A tyrosine stands on a helix of SicP, a chaperone from Enterobacterales, beside a patch of leucine and isoleucine side chains. Together with a strand edge and several acidic residues, it forms the site for a 121-residue nanobody. Every structure and outcome described here is a computed prediction, and none comes from experiment.

The target sequence is: MSQYIKQQILFLSKQLGIDVFLDDKQQAILLIDGVHPISIRLVDGVWQFHAMICYASDVMDSNGIYKKILSVNISEQEYGGGGLCLDESANAILYILNPTCNDHAEDLYNKLNGFVNRVDAIREMVL

The starting binder is: EVQLLESGGGEVQPGGSLRLSCAASGFPSLSLYMHWYRQAPGKQREWVSTIYRSGRAYYASSVKGRFTISRDNAKNTLYLQMSSLRAEDTAVYYCAKTKVTFLGEPPITYWGQGTLVTVKP

Structure prediction before any mutation:
């Protein structure tokens, strides 16, 4: 694990007041504000964020929500670079972002902060 | 140490207004939102309002249009502006904040001591 990744995890841990560590799948699954399950994951030395938006089984109007997802994904490609996805193995609609983190210690935290704000906005647009 | 200190409660006539404050200290900056809850005598504590750090706000239907939540990030202070107060708004008001945890752990919520709001009959 690179030195700047270790520093980013340490900075995040300090900001959160918990000892963040990656599990055997190179991820940490956090519960933000008691309601937002957010995964941070290291994929080939690069950060990836996942958020669960809803279970697919909880969707009453499948055609309506999938149209909203496709529409949101156009603007996401232009501005945030994240995407809404169906994960059939988890039966869930996820929002996934590969943040472009620099090598500064605070950047993981800064990008995660922006991601959580975006997840909240997406839930309101889609649900 | 995490601390939440509410103030601004008191007695008010129906239709009156009050502004509650909550001074917060010792919280990590990532913690995105803060809440107001209230508990009337003999009732369960109920959610009133939530505000995100961005200023986006949500309200219980019973207070929407009458209460306004706001925050001052520089002072680390949460506010609740209450207008058009009714007897049913009589309660102890609490500010609250939930810690970031790992998924699967019980959520840990920090509560203030509360401030009493009494709306006279």
């Amino acid at each position: 694990m690179s030195q700047y990744i270790k520093q980013q995890i340490l900075f995040l841990s300090k900001q959160l007041g918990i000892d963040v560590f990656l599990d055997d799948k190179q991820q940490a699954i956090l519960l933000i504000d008691g309601v937002h399950p957010i995964s941070i994951r290291l994929v080939d030395g690069v950060w990836q964020f996942h958020a669960m938006i809803c279970y697919a089984s909880d969707v009453m109007d499948s055609n309506g929500i999938y149209k909203k997802i496709l529409s949101v994904n156009i603007s996401e490609q232009e501005y945030g670079g994240g995407g809404l996805c169906l994960d059939e193995s988890a039966n869930a609609i996820l929002y996934i972002l590969n943040p472009t983190c620099n090598d500064h210690a605070e950047d993981l935290y800064n990008k995660l902060n922006g991601f959580v704000n975006r997840v909240d906005a997406i839930r309101e647009m889609v649900l | 140490e995490v601390q939440l200190l509410e103030s601004g409660g008191g007695e008010v006539q129906p239709g009156g207004s009050l502004r509650l404050s909550c001074a917060a200290s010792g919280f990590p900056s990532l913690s995105l939102y803060m809440h107001w809850y209230r508990q009337a005598p003999g009732k369960q504590r109920e959610w009133v309002s939530t505000i995100y750090r961005s200023g986006r706000a949500y309200y219980a239907s019973s207070v929407k249009g009458r209460f306004t939540i706001s925050r001052d990030n520089a002072k680390n202070t949460l506010y609740l502006q209450m207008s058009s107060l009714r007897a049913e708004d009589t309660a102890v008001y609490y500010c609250a904040k939930t810690k970031v945890t790992f998924l699967g752990e019980p959520p840990i919520t920090y509560w203030g001591q509360g401030t009493l709001v009494t709306v006279k009959p």

Numbering runs sequentially along each chain, without an antibody scheme. The binder's CDR1 loop lies against target L16, D33 and Y109, CDR2 faces target D120 and E124, and CDR3 pairs with the strand carrying target I29 and L31. Each change is made in the binder, and each candidate is compared with the best design so far.

The first candidate carries T98V in CDR3, where the threonine rests against target D33 and G34. As a result of this change, predicted affinity rises. Valine keeps only the contact with D33, while binder R53 loses its hydrogen bond to target N113 and binder R56 packs less against target E124. These contacts do not explain the gain. T98V is carried forward.

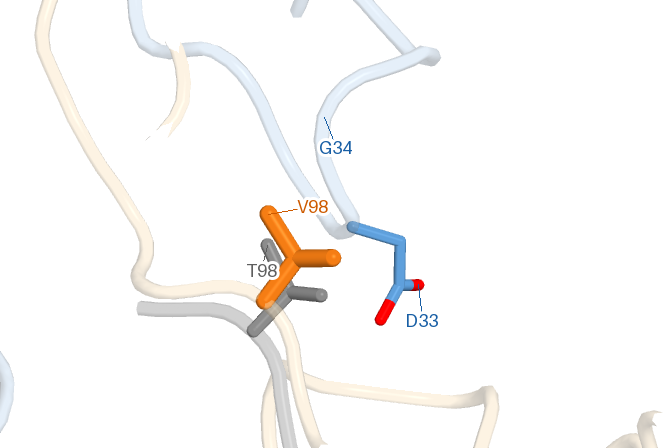
T98V is shown beside target D33 and G34, with the old side chain gray, the new one orange and target residues blue. Throughout, dashed lines are the polar contacts of just the one model drawn; the discussion ignores those that don't recur across predictions.

L30H replaces a CDR1 leucine nestled among target L16, I32, Y109, L112, N113 and V116. The predicted effect on binding is strongly unfavorable. The variant cannot be placed reliably on the target, so its contacts are unknown. A polar ring may fit this largely hydrophobic pocket poorly, and leucine stays.

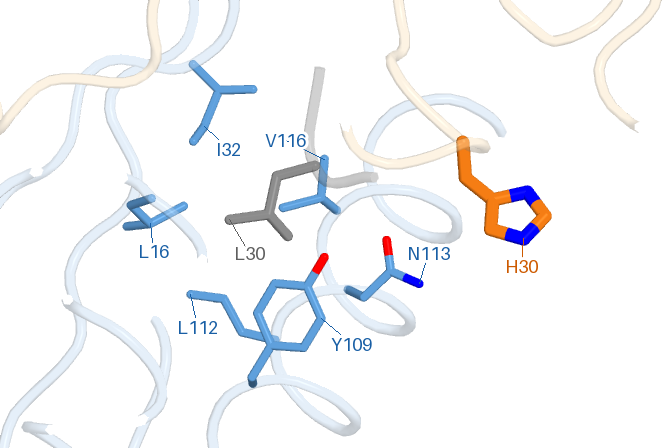
L30H, laid onto the earlier design's pose, is shown with target L16, I32, Y109 and L112.

R56K alters a CDR2 arginine that forms a salt bridge with target E124. This variant is expected to bind about as well as the best design so far. Lysine only grazes E124, which suggests that this particular salt bridge contributes little. Arginine is retained.

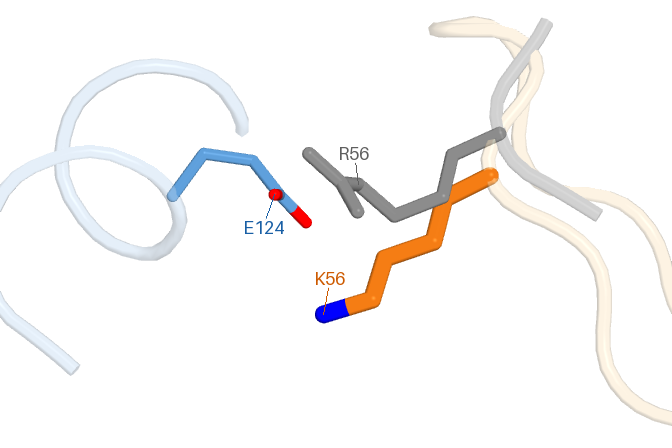
R56K is shown with target E124.

S29F replaces a CDR1 serine that hydrogen-bonds to target Y109 and N113, with a backbone bond to Y109 as well. Introduced into the binder, it gives a lower predicted affinity. Phenylalanine finds no lasting contact, so the loss of the serine's hydrogen bonds is the likely cost. Serine stays.

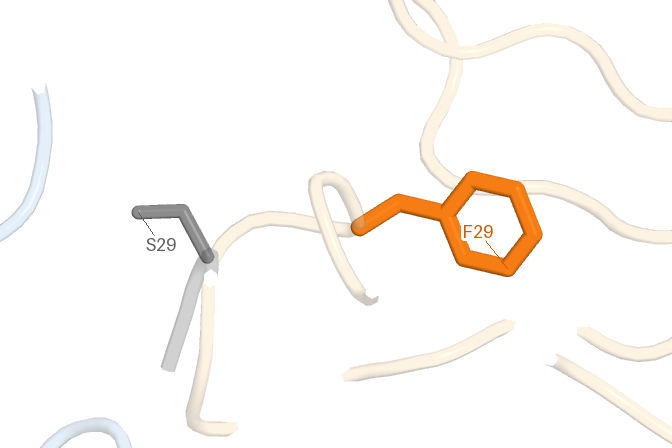
S29F is shown with the old binder laid onto the new pose and no target residue near enough to draw.

L30Y/T101L changes both the pocket leucine and a CDR3 threonine whose backbone hydrogen-bonds to that of target L31. The pair greatly weakens modelled binding. No dependable complex emerges, and both changes are dropped. Tyrosine may be too large for the pocket, but the two effects cannot be separated.

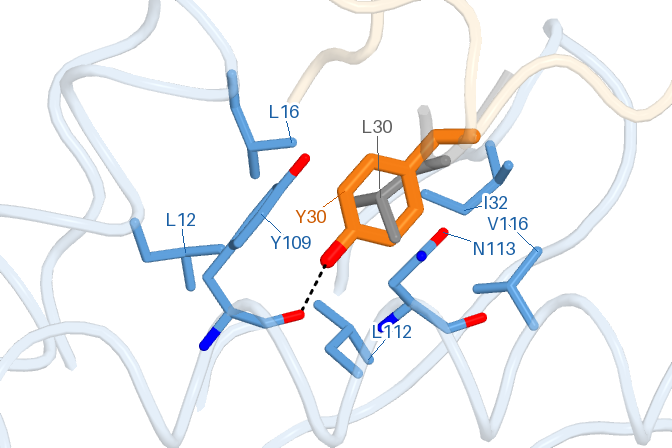
L30Y is shown among target L12, L16, I32, Y109 and L112.

L30D puts an acid in place of the leucine lying between target L16, I32 and the Y109 helix. The prediction is that affinity probably changes little. Aspartate only brushes target Q15 and Y109. Meanwhile binder P28 reaches target G17, and binder L32 trades target D33, V116 and D120 for I32 and N113. This rearrangement may compensate for the missing leucine, but the change is not adopted.

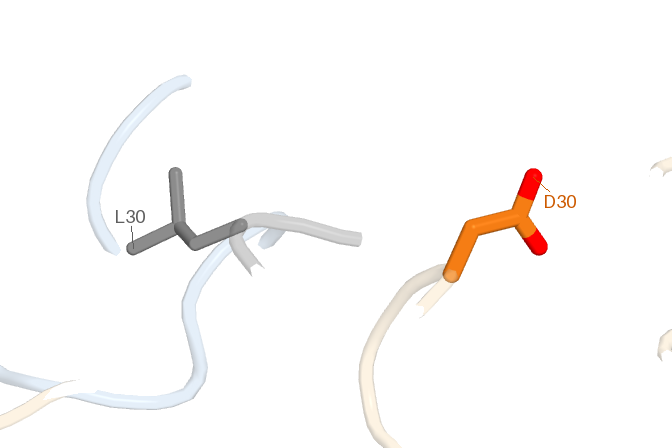
L30D is shown with the old binder laid onto the new pose and no target residue within drawing distance.

Y33F removes the hydroxyl from a CDR1 tyrosine that lies against target D33, V35 and H36, hydrogen-bonding to H36 and, through its backbone, to D33. As a result, predicted affinity is neither gained nor lost. Phenylalanine keeps the D33 and V35 contacts but lets go of H36, and binder R56 packs against target E124 again. The hydroxyl seems dispensable, though tyrosine remains.

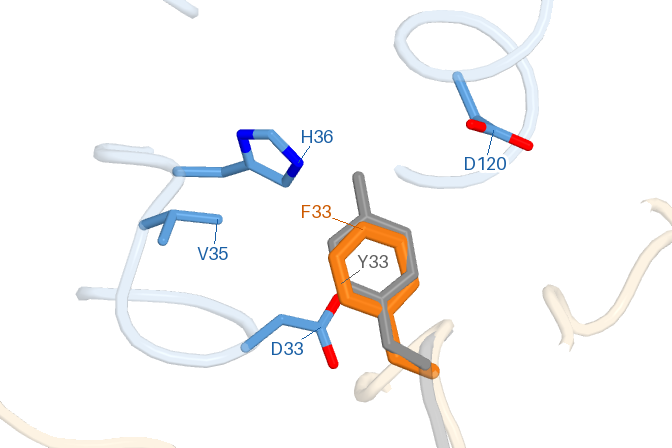
Y33F is shown with target D33, V35, H36 and D120.

L30N swaps the leucine in the pocket beside target Y109 for an amide of similar size. Its computed effect on binding is unfavorable. Asparagine keeps only Y109, and binder L32 gains target I32 while losing D120. Lost hydrophobic packing is the likely cause, with the loop perhaps compensating less than it does around aspartate. Leucine is kept.

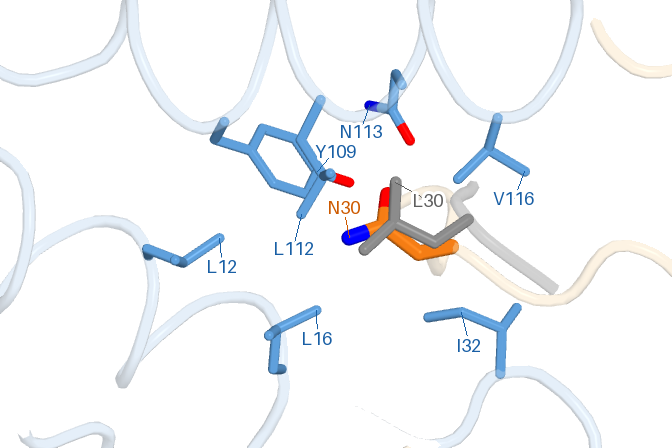
L30N is shown among target L16, I32, Y109, L112 and V116.

T101A trims the threonine that pairs, backbone to backbone, with target L31. The variant is predicted to bind worse. The backbone bond survives, and binder R53 and R56 even regain contacts with target N113 and E124, so the contacts leave the loss unexplained. One possibility is that threonine, being β-branched, favors the extended shape needed for strand pairing. It stays.

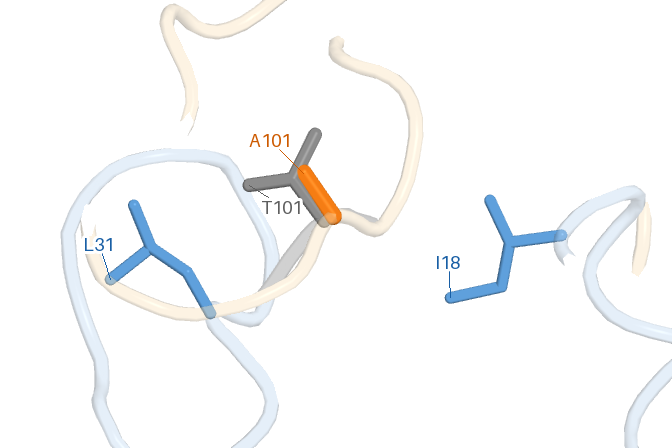
T101A is shown with target I18 and L31.

S31D replaces a CDR1 serine in slight contact with target D33. With it in the binder, predicted affinity is conserved. Aspartate has no stable partner. Binder L32 and Y33 lose their backbone bonds to target D33, while binder H35 gains a hydrogen bond to that residue and Y33 meets target I32. These shifts may cancel, and the change is not kept.

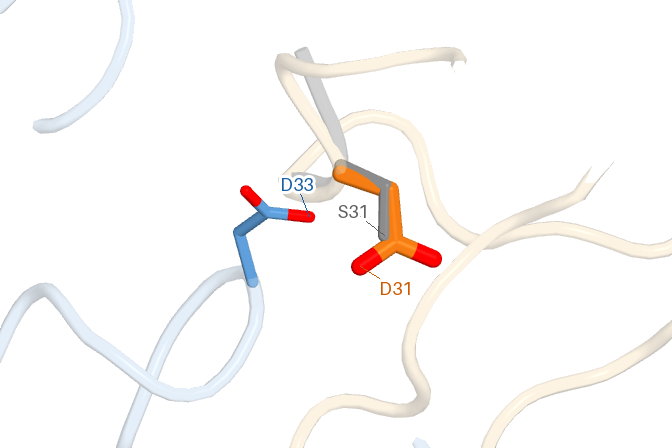
S31D is shown beside target D33.

L32M/V98K alters a CDR1 leucine that touches target V116 and D120 and bonds through its backbone to D33, along with the valine resting on target D33. The pair leaves modelled binding essentially unchanged. Methionine reproduces the leucine's contacts, and lysine touches target D33 and G34. Both positions may be tolerant, although opposing effects could be hidden. Neither change is adopted.

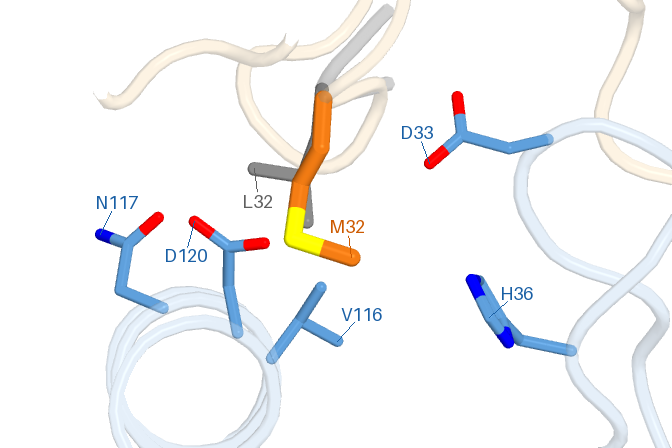
L32M is shown with target D33, H36, V116, N117 and D120.

T101W/F102W enlarges the threonine paired with target L31 and the neighboring phenylalanine, which lies against target I18, D19, V20, F21 and L30. The prediction points to a large loss of affinity. The binder has no trustworthy placement. Two adjacent tryptophans may crowd the strand edge, though neither can be blamed alone, and both are discarded.

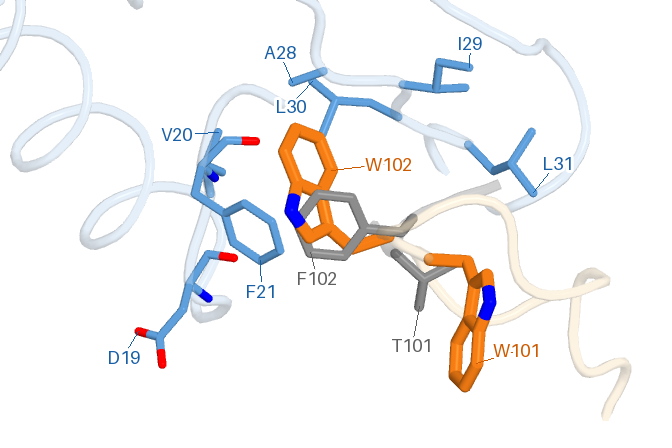
T101W/F102W is shown with target D19, V20, F21 and A28 through L31.

S31R puts a long, positive side chain where serine just reaches target D33. As a result, predicted affinity falls. Arginine forms a salt bridge with target D120 and lies against I32 and V116, and binder Y33 also bonds to D120. However, binder L32 loses its hold on target D33 and D120, and binder L30 loses target V116. Arginine may be gaining its contacts at its neighbors' expense, and serine is retained.

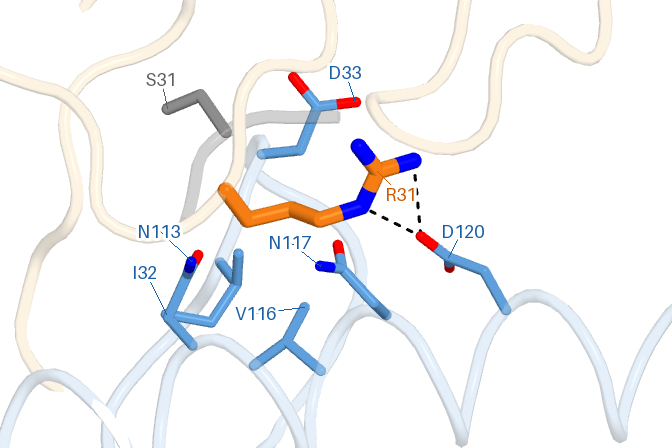
S31R is shown with target I32, D33, V116 and D120.

L30R/F102E places charges at the leucine in the target's Y109 pocket and at the phenylalanine covering target I18 through F21. The expected effect on binding is severely unfavorable. No reliable arrangement of the two proteins is found. Removing both hydrophobic anchors at once is a plausible cause, with the share of each unknown. The pair is dropped.

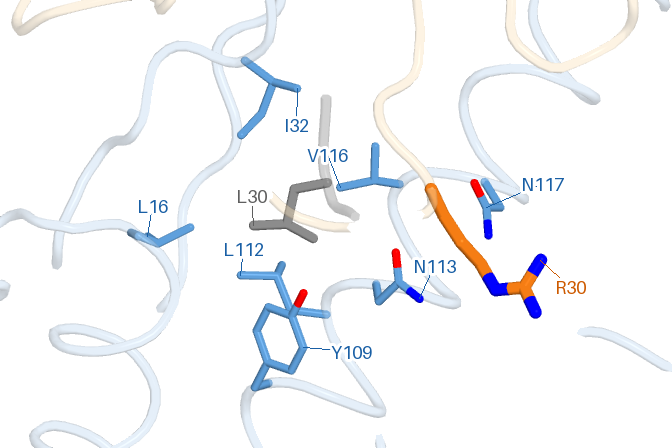
L30R, laid onto the earlier design's pose, is shown with target L16, I32, Y109 and V116.

P28S replaces a CDR1 proline that leans on target L16. This variant is predicted to bind better. Serine only skims target Q15, L16 and Y109, while binder R53 recovers its hydrogen bond to target N113 and binder L30 loses target V116. Direct contacts explain little here, but a more flexible backbone may let the loop settle more comfortably. P28S joins T98V in the best design so far.

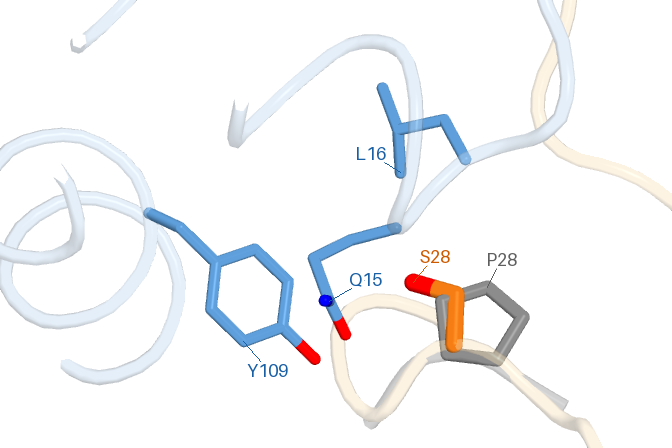
P28S is shown with target Q15, L16 and Y109.

V100I adds a carbon to a CDR3 valine seated against target L16 and I32. Introduced into the binder, it reduces computed affinity. Isoleucine touches the same residues, but binder L30 loses target I32 while regaining V116, and the bond from binder R53 to target N113 disappears. Despite added contacts from binder S28 and Y33, the extra bulk probably disturbs a close fit. Valine stays.

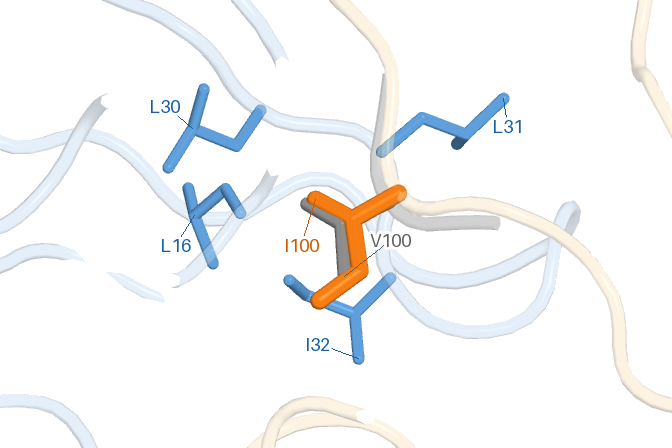
V100I is shown with target L16, L30, L31 and I32.

S31N/Y52R changes two lightly engaged residues, the serine near target I32 and D33 and a CDR2 tyrosine that now scarcely reaches target D120. The pair strengthens predicted binding. Asparagine hydrogen-bonds to target D33, and arginine forms salt bridges with target D120 and E124 while resting against the latter. Both suit an acidic surface, so either or both may account for the gain. They are kept together.

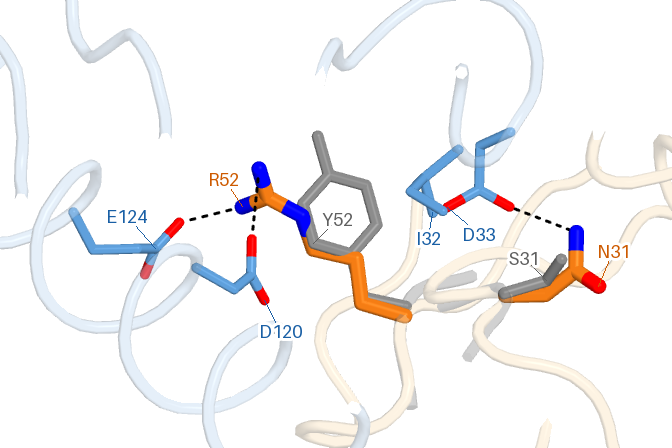
S31N/Y52R is shown with target I32, D33, D120 and E124.

The best design overall is P28S/S31N/Y52R/T98V. It is predicted to bind far better than the starting nanobody, and its interface is modelled with confidence.

Its sequence is: EVQLLESGGGEVQPGGSLRLSCAASGFSSLNLYMHWYRQAPGKQREWVSTIRRSGRAYYASSVKGRFTISRDNAKNTLYLQMSSLRAEDTAVYYCAKVKVTFLGEPPITYWGQGTLVTVKP

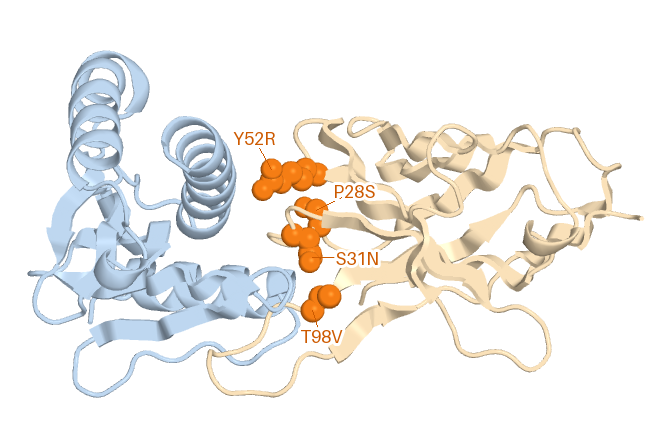
The final complex is shown with the target pale blue, the binder pale orange and the side chains of P28S/S31N/Y52R/T98V as orange spheres.

Against SicP, the predictions favor a closely fitted hydrophobic center, with binder L30 in the pocket beside target Y109 and binder V100 against target L16 and I32. In CDR3, binder T101 and L103 pair with the target's strand, and F102 covers the adjoining loop. Threonine is preferred to alanine at binder position 101, and valine to threonine at 98.

Around this center, the predictions favor small polar residues in CDR1: serine over proline at 28, and serine at 29 next to target Y109. The target's acids are best met by hydrogen-bond donors and positive charge, as in the combination of binder N31 facing target D33 and binder R52 between target D120 and E124. The hydroxyl of binder Y33 and the choice of arginine or lysine at 56 appear to matter little.

The predictions argue against extra bulk at binder positions 29 and 100, arginine at 31, and histidine or asparagine at 30, where aspartate is tolerated but gains nothing. They also disfavor the paired bulky or charged replacements tried among positions 30, 101 and 102. A new contact, even a salt bridge, has to be weighed against the contacts it displaces.